Biochemist: The target is holo-[acyl-carrier-protein] synthase from Buchnera aphidicola subsp. Baizongia pistaciae: MSILGVGIDILSILRIKRIIKNKLGTKFSQKILSNYELNILPNCKQNYTKFLANRFSVKEAASKALGTGIRNGLKFSDLELHHDKNGKPYLKFLKQAKKMLQAMNTKSTHVSLSDEKLYVCAIVIFED

The starting design is a 92-residue minibinder: HEMTEEEAAEAKAKAEAMEAKLLKTIISIAEGQPGFEEDEDAKEIVDMLKAGKLSSGTLQYLVYELLAELELSEEKQKEVTDALDAFLAVPQ

Computed backbone of the complex, before any changes:
Amino acid sequence: MSILGVGIDILSILRIKRIIKNKLGTKFSQKILSNYELNILPNCKQNYTKFLANRFSVKEAASKALGTGIRNGLKFSDLELHHDKNGKPYLKFLKQAKKMLQAMNTKSTHVSLSDEKLYVCAIVIFED
Amino acid sequence: HEMTEEEAAEAKAKAEAMEAKLLKTIISIAEGQPGFEEDEDAKEIVDMLKAGKLSSGTLQYLVYELLAELELSEEKQKEVTDALDAFLAVPQ
């Protein structure tokens, strides 16, 4: 068993907040979020900024974990962030993203997220 | 059928050309805005774009952040987002 890739990302929530205060926020969300994630983003009156920041950060970490040279390999909308019954985060890989993981012979993925008022941090690890 | 080494190289070259076109478009628009030299946030984003070696996710994020900072006309915003969409549509 070996580690195929590790990715980490840290993100300022204020920078995401700037994007979504602009009218471009909807278009940005549609580029980052899967259809499932868009459907659970209803009534985000309570500052959906953190919702986007968490999902962007974990998807960026996943992109980095895919390794050297990947510049435009992952569509973020083909990744989905889910939580198990204990609240543990995990990623589902759809369509082309799923094929990429299979091509790497990935057998398990690990996800951790942490956030505070100003920052989100995400780590993704792929193992065979 | 899986892509051959030649087909993969052509796809990569096309993606790199589309990325270069996107970057040239947004950077030239940003640097052409009145007040750009005094806008430290916009300059920082442009510097990151010029430095290169960006994931597609980071590139998307920086392009949208720059568009939010610049407050361009709808026509100019569409020009940039169309270029971004074209870049993202190229498989890799």

How does it sit on the target?

Structural biologist: All structures and binding changes here are computed predictions, not experimental observations. The binder's third helix supplies most of the interface. Its Y61 lies among target L11, R15, I16, I19, F28 and F56, its Y64 rests against I19 and F28, and its E65 forms salt bridges with R15 and R18. From the fourth helix, binder D85 pairs with target K31.

Biochemist: Does the variant with Y to F at position 61 lose affinity for the target?

Structural biologist: No, predicted affinity is preserved. Phenylalanine touches the same target residues but lacks the hydroxyl, and the hydrogen bond to target R15 disappears. That bond seems to contribute little. The starting design remains the running best.

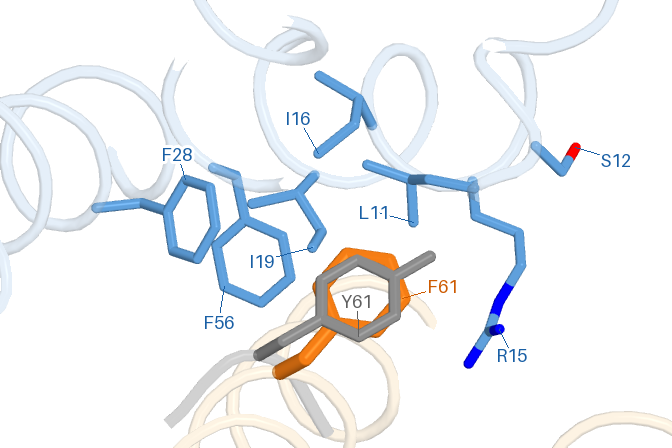
Y to F at position 61 near target R15, F28 and F56, with the old side chain gray, the new one orange and target residues blue. Dashes in these pictures mark polar contacts in a single prediction; a bond that most other predictions lack is treated as absent in the text.

Biochemist: What consequence does L to M at position 67 have for binding?

Structural biologist: Predicted binding becomes stronger. Both side chains reach from the third helix to target L24, and binder Y61 loses its hydrogen bond to R15, so the contacts offer no clear explanation. Flexible methionine may simply fit L24 more comfortably. This variant becomes the running best.

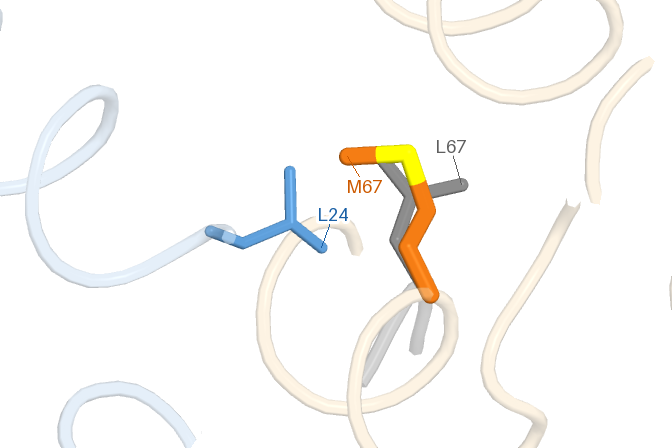
L to M at position 67 beside target L24.

Biochemist: Does A to L at position 68 leave binding intact?

Structural biologist: No, it is predicted to impair binding. This third-helix alanine sits against target N22 and hydrogen-bonds to it through the backbone. Leucine also reaches R18 and I19, the backbone bond switches to R18, and the binder shifts. I infer that the extra bulk does not fit the original arrangement, and alanine stays.

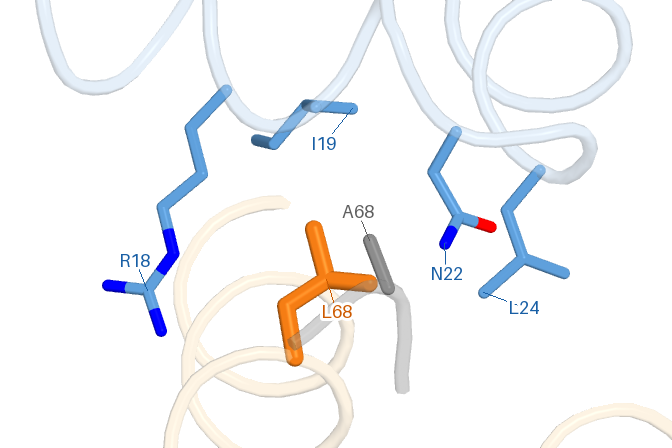
A to L at position 68 near target R18, I19 and N22.

Biochemist: Would Y to L at position 61 disrupt binding?

Structural biologist: No, it greatly enhances predicted binding. Leucine gives up target L11 but still meets R15, F28 and F56. Nearby, binder T58 gains a hydrogen bond to target E60, while binder Q60 and L62 reach target K31 and R15, respectively. A smaller hydrophobic side chain may let the whole helix settle closer. L61 joins M67 in the running best.

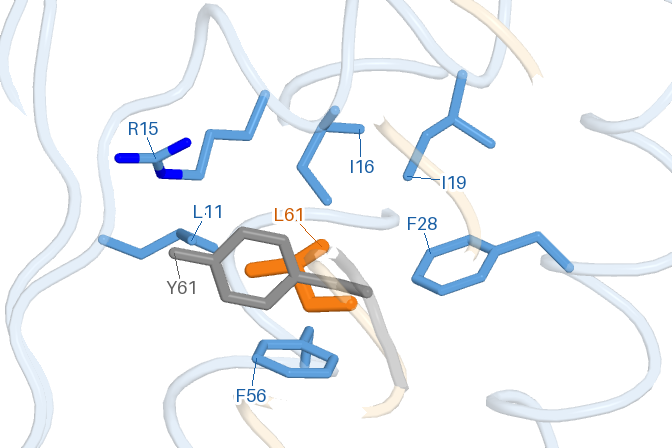
Y to L at position 61 among target L11, R15, F28 and F56.

Biochemist: Does the variant with I to V at position 45 lose affinity?

Structural biologist: No, computed affinity is about the same. Either residue in this second-helix position only grazes target R15, so trimming one carbon probably removes little. The mutation is not carried forward.

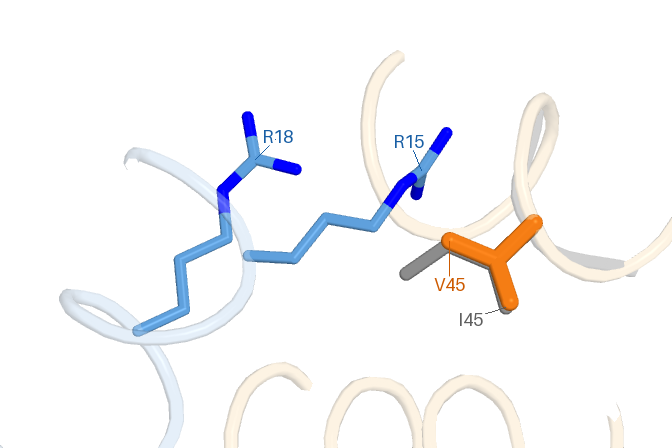
I to V at position 45 near target R15 and R18.

Biochemist: What happens to binding with M to K at position 48 and T to Y at position 58?

Structural biologist: Predicted binding is essentially unchanged. On the second helix, lysine loses methionine's contact with target R15. On the third, tyrosine trades threonine's hydrogen bond to target E60 for bonds to D9 and the I10 backbone, and lies against D9, L11, R15, F56 and E60. A loss and a gain may be cancelling, though the pair cannot establish that. Neither is kept.

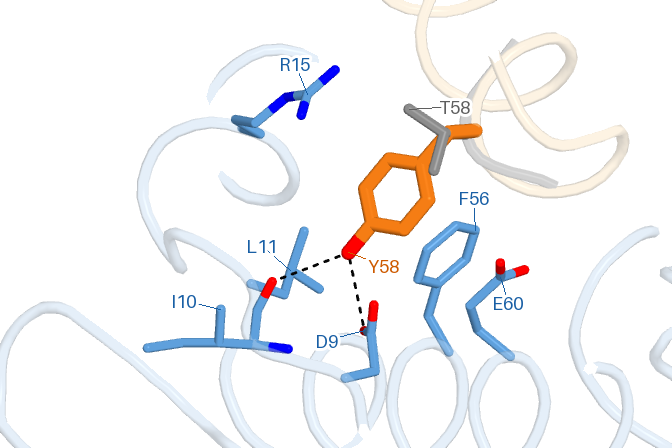
T to Y at position 58 near target D9, I10, F56 and E60.

Biochemist: Do I to R at position 45 and M to V at position 48 leave binding intact?

Structural biologist: No, they severely impair modelled binding. The new arginine puts positive charge beside target R18, and valine does not hold methionine's contact with R15. Binder D41 also loses its salt bridge to R18. Repulsion and lost packing could both contribute, and the running best stands.

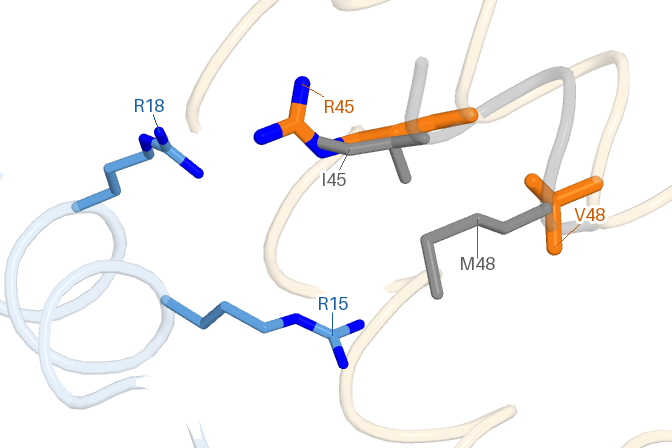
I to R at position 45 and M to V at position 48 near target R15 and R18.

Biochemist: Would M to K at position 48 with L to P at position 88 disrupt binding?

Structural biologist: Yes, binding is predicted to weaken. Lysine again loses target R15. L88, in the binder's fourth helix, only brushes target K31 and the loop from I70 to N72, and proline makes no lasting contact. Proline can also distort a helix, but the two effects cannot be separated here. Both mutations are dropped.

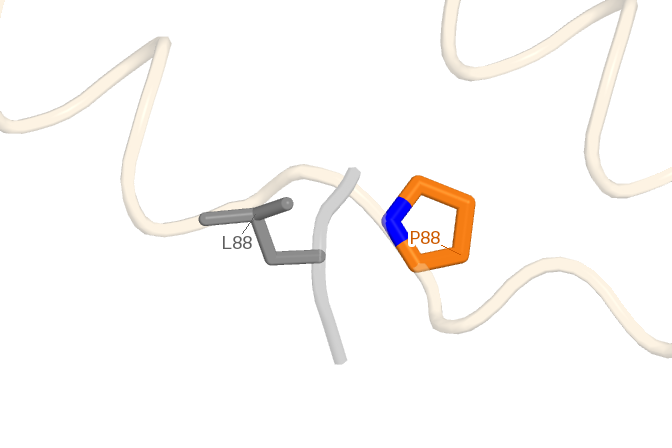
L to P at position 88, with the old binder overlaid on the new pose and no target residue near enough to draw.

Biochemist: Does the variant with M to Q at position 48 lose affinity?

Structural biologist: Yes, predicted affinity falls. Glutamine is similar in length but polar, and the contact with target R15 disappears, as does binder L62's contact with that arginine. Methionine probably suits the hydrocarbon stretch of R15 better, and it stays.

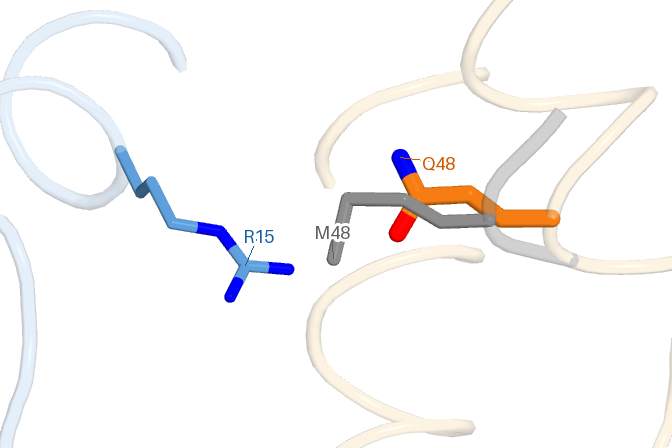
M to Q at position 48 beside target R15.

Biochemist: What consequence do S to N at position 56 and G to S at position 57 have?

Structural biologist: Computed binding becomes weaker. At the start of the third helix, asparagine keeps the hydrogen bond to the target I70 backbone but loses contact with R71. Where glycine hardly meets the target, serine touches F76 and bonds to E60, while binder S55 loses its own bond to E60. Position 57 may be short of room, although either mutation could be responsible. The pair is left behind.

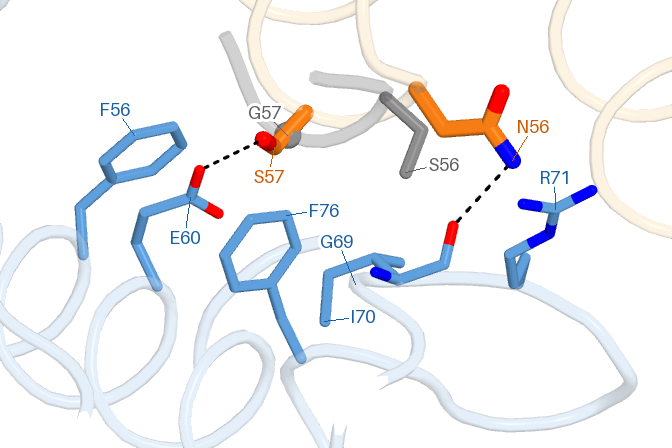
S to N at position 56 and G to S at position 57 near target E60, I70, R71 and F76.

Biochemist: Does E to H at position 69 leave binding intact?

Structural biologist: Yes, it is essentially untouched in the prediction. This third-helix glutamate only skims target R18, and histidine has no stable partner, so the position looks peripheral. The running best keeps glutamate.

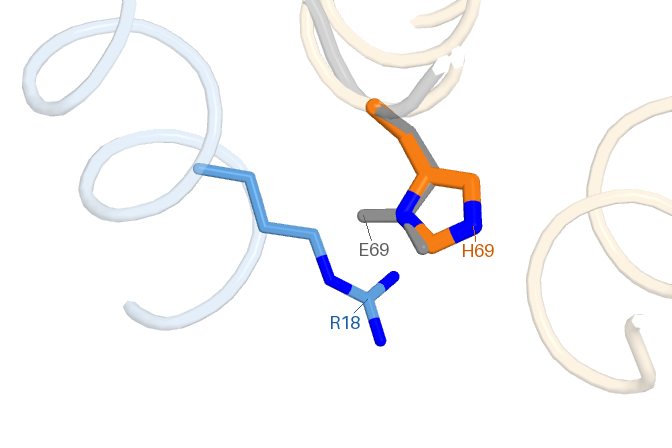
E to H at position 69 near target R18.

Biochemist: Would D to P at position 41 with E to A at position 65 disrupt binding?

Structural biologist: Yes, predicted binding suffers. D41, in the binder's second helix, pairs with target R18, and binder E65 pairs with both R15 and R18. All those salt bridges vanish, leaving proline grazing R18 and alanine touching only I19. Depriving the arginines of acidic partners is the likely cost, and both acids stay.

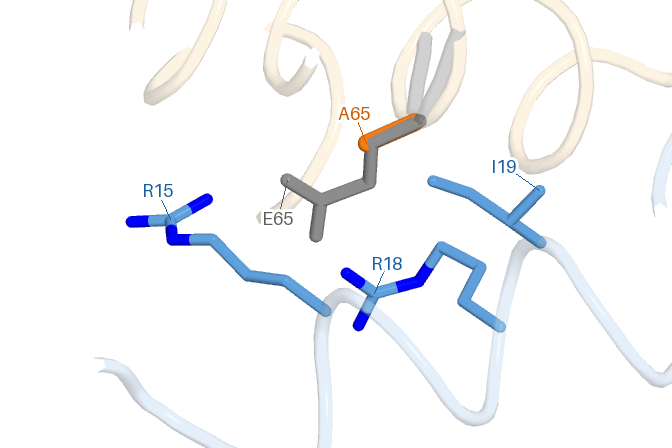
E to A at position 65 near target R15, R18 and I19.

Biochemist: Does the variant with G to R at position 57 and E to L at position 71 lose affinity?

Structural biologist: Yes, it is expected to. Unlike glycine, arginine forms a salt bridge with target D9 and bonds to the I10 backbone, but it also approaches the positive R15 and K64. Binder D41 and M48 lose their arginine contacts. Position 71, in a loop, scarcely reaches target N22 either way. Crowding and repulsion at 57 are plausible but not isolated, and neither mutation is retained.

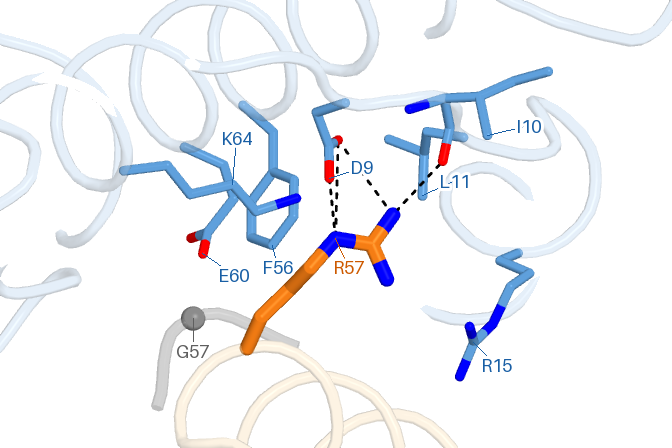
G to R at position 57 near target D9, I10, R15 and K64.

Biochemist: What consequence does D to P at position 41 have on its own?

Structural biologist: Essentially none for predicted binding. Proline still rests against target R18, without the salt bridge. That bridge appears dispensable, which points to losing binder E65 as the main problem when 41 and 65 change together. The running best is unchanged.

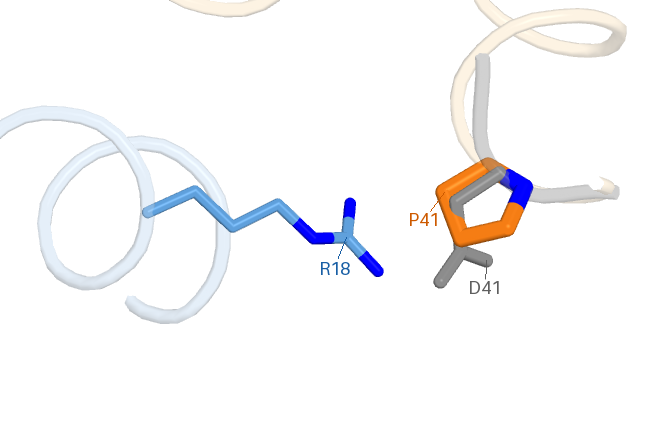
D to P at position 41 beside target R18.

Biochemist: Do D to N at position 41 and L to F at position 61 leave binding intact?

Structural biologist: No, predicted binding is far weaker. Asparagine loses target R18. Phenylalanine adds contacts with L11, I16 and I19, yet binder M48, S56 and Q60 each lose one. This pair does not isolate the cause, but together with the other variants at 61 it suggests that an aromatic ring there keeps its neighbors from seating well. Neither is adopted.

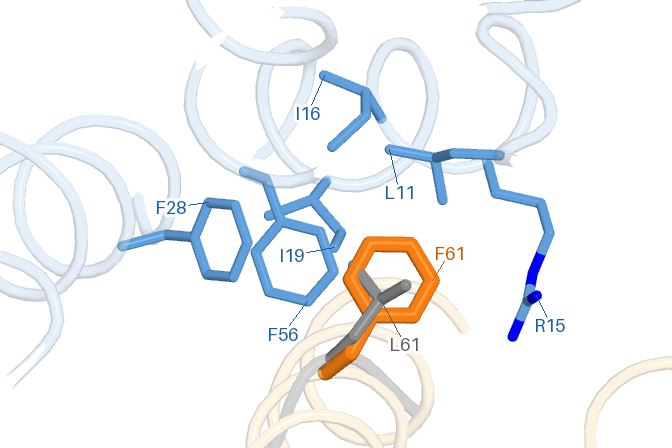
L to F at position 61 among target L11, R15, I16, I19, F28 and F56.

Biochemist: Would A to D at position 15 disrupt binding?

Structural biologist: No, modelled binding looks undisturbed. This first-helix alanine hardly reaches target R71, whereas aspartate forms a salt bridge with it. The attraction may only repay the cost of taking water away from the charges. Alanine stays.

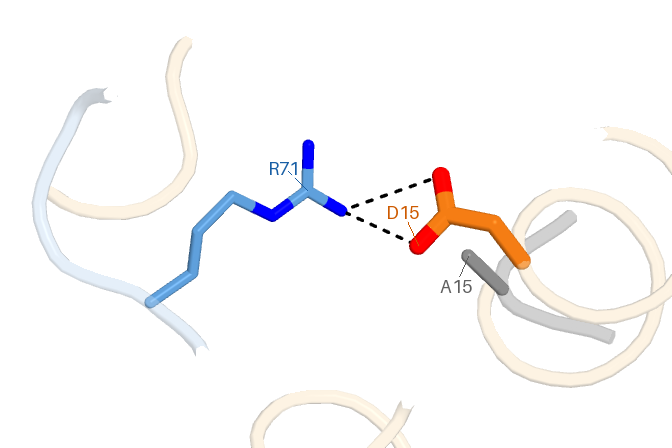
A to D at position 15 beside target R71.

Biochemist: Does the variant with S to N at position 56 and T to Y at position 58 lose affinity?

Structural biologist: No, it gains predicted affinity and becomes the running best. Asparagine keeps the bond to the target I70 backbone and leans on I70 instead of R71. Tyrosine again exchanges the E60 hydrogen bond for bonds to D9 and the I10 backbone, while covering D9, L11, F56 and E60. A ring with a polar tip seems suited to that mixed surface, but neither mutation appears alone, so the credit belongs to the pair.

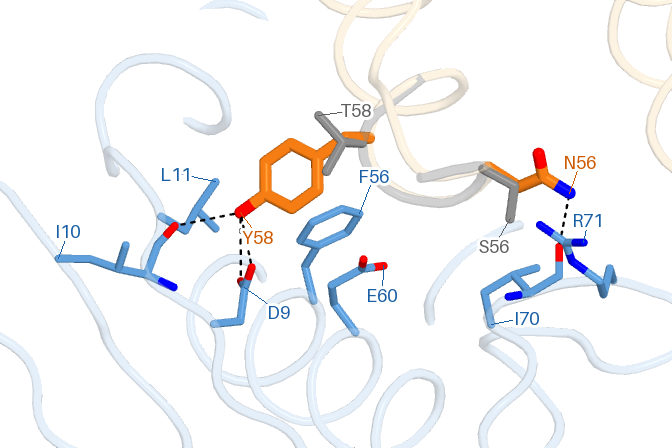
S to N at position 56 and T to Y at position 58 near target D9, I10, F56, E60 and I70.

Biochemist: Which design is best overall?

Structural biologist: The one carrying N56, Y58, L61 and M67. It is predicted to bind far better than the start, with a confidently modelled interface. Its sequence is: HEMTEEEAAEAKAKAEAMEAKLLKTIISIAEGQPGFEEDEDAKEIVDMLKAGKLSNGYLQLLVYELMAELELSEEKQKEVTDALDAFLAVPQ

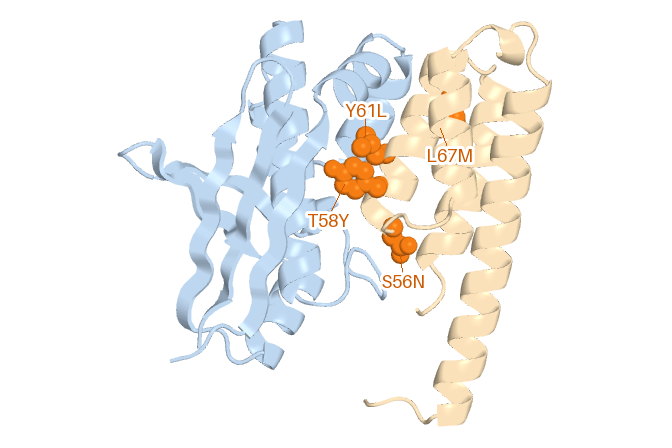
The whole final complex, with the target pale blue, the binder pale orange and side chains that differ from the start as orange spheres.

Biochemist: What does this target want from a binder?

Structural biologist: The predictions favor a closely seated third helix, above all with leucine rather than an aromatic ring at 61, against target R15, F28 and F56. They favor methionine at 67 against target L24, methionine at 48 against R15, and glutamate at 65 pairing with R15 and R18. Asparagine at 56 and tyrosine at 58 help as a pair, bonding to the target's I70 loop and its strand at D9 and I10. Binder Y64 and D85 also sit in the interface, though no variant tests them.

The predictions argue against bulk at 68 and, less certainly because the evidence comes from paired mutations, against replacing glycine at 57, putting proline at 88, or bringing positive charge near target R15 and R18. The mutations at binder 15 and 69 change little. A side chain's extra contacts seem to matter less than whether its neighbors can keep theirs.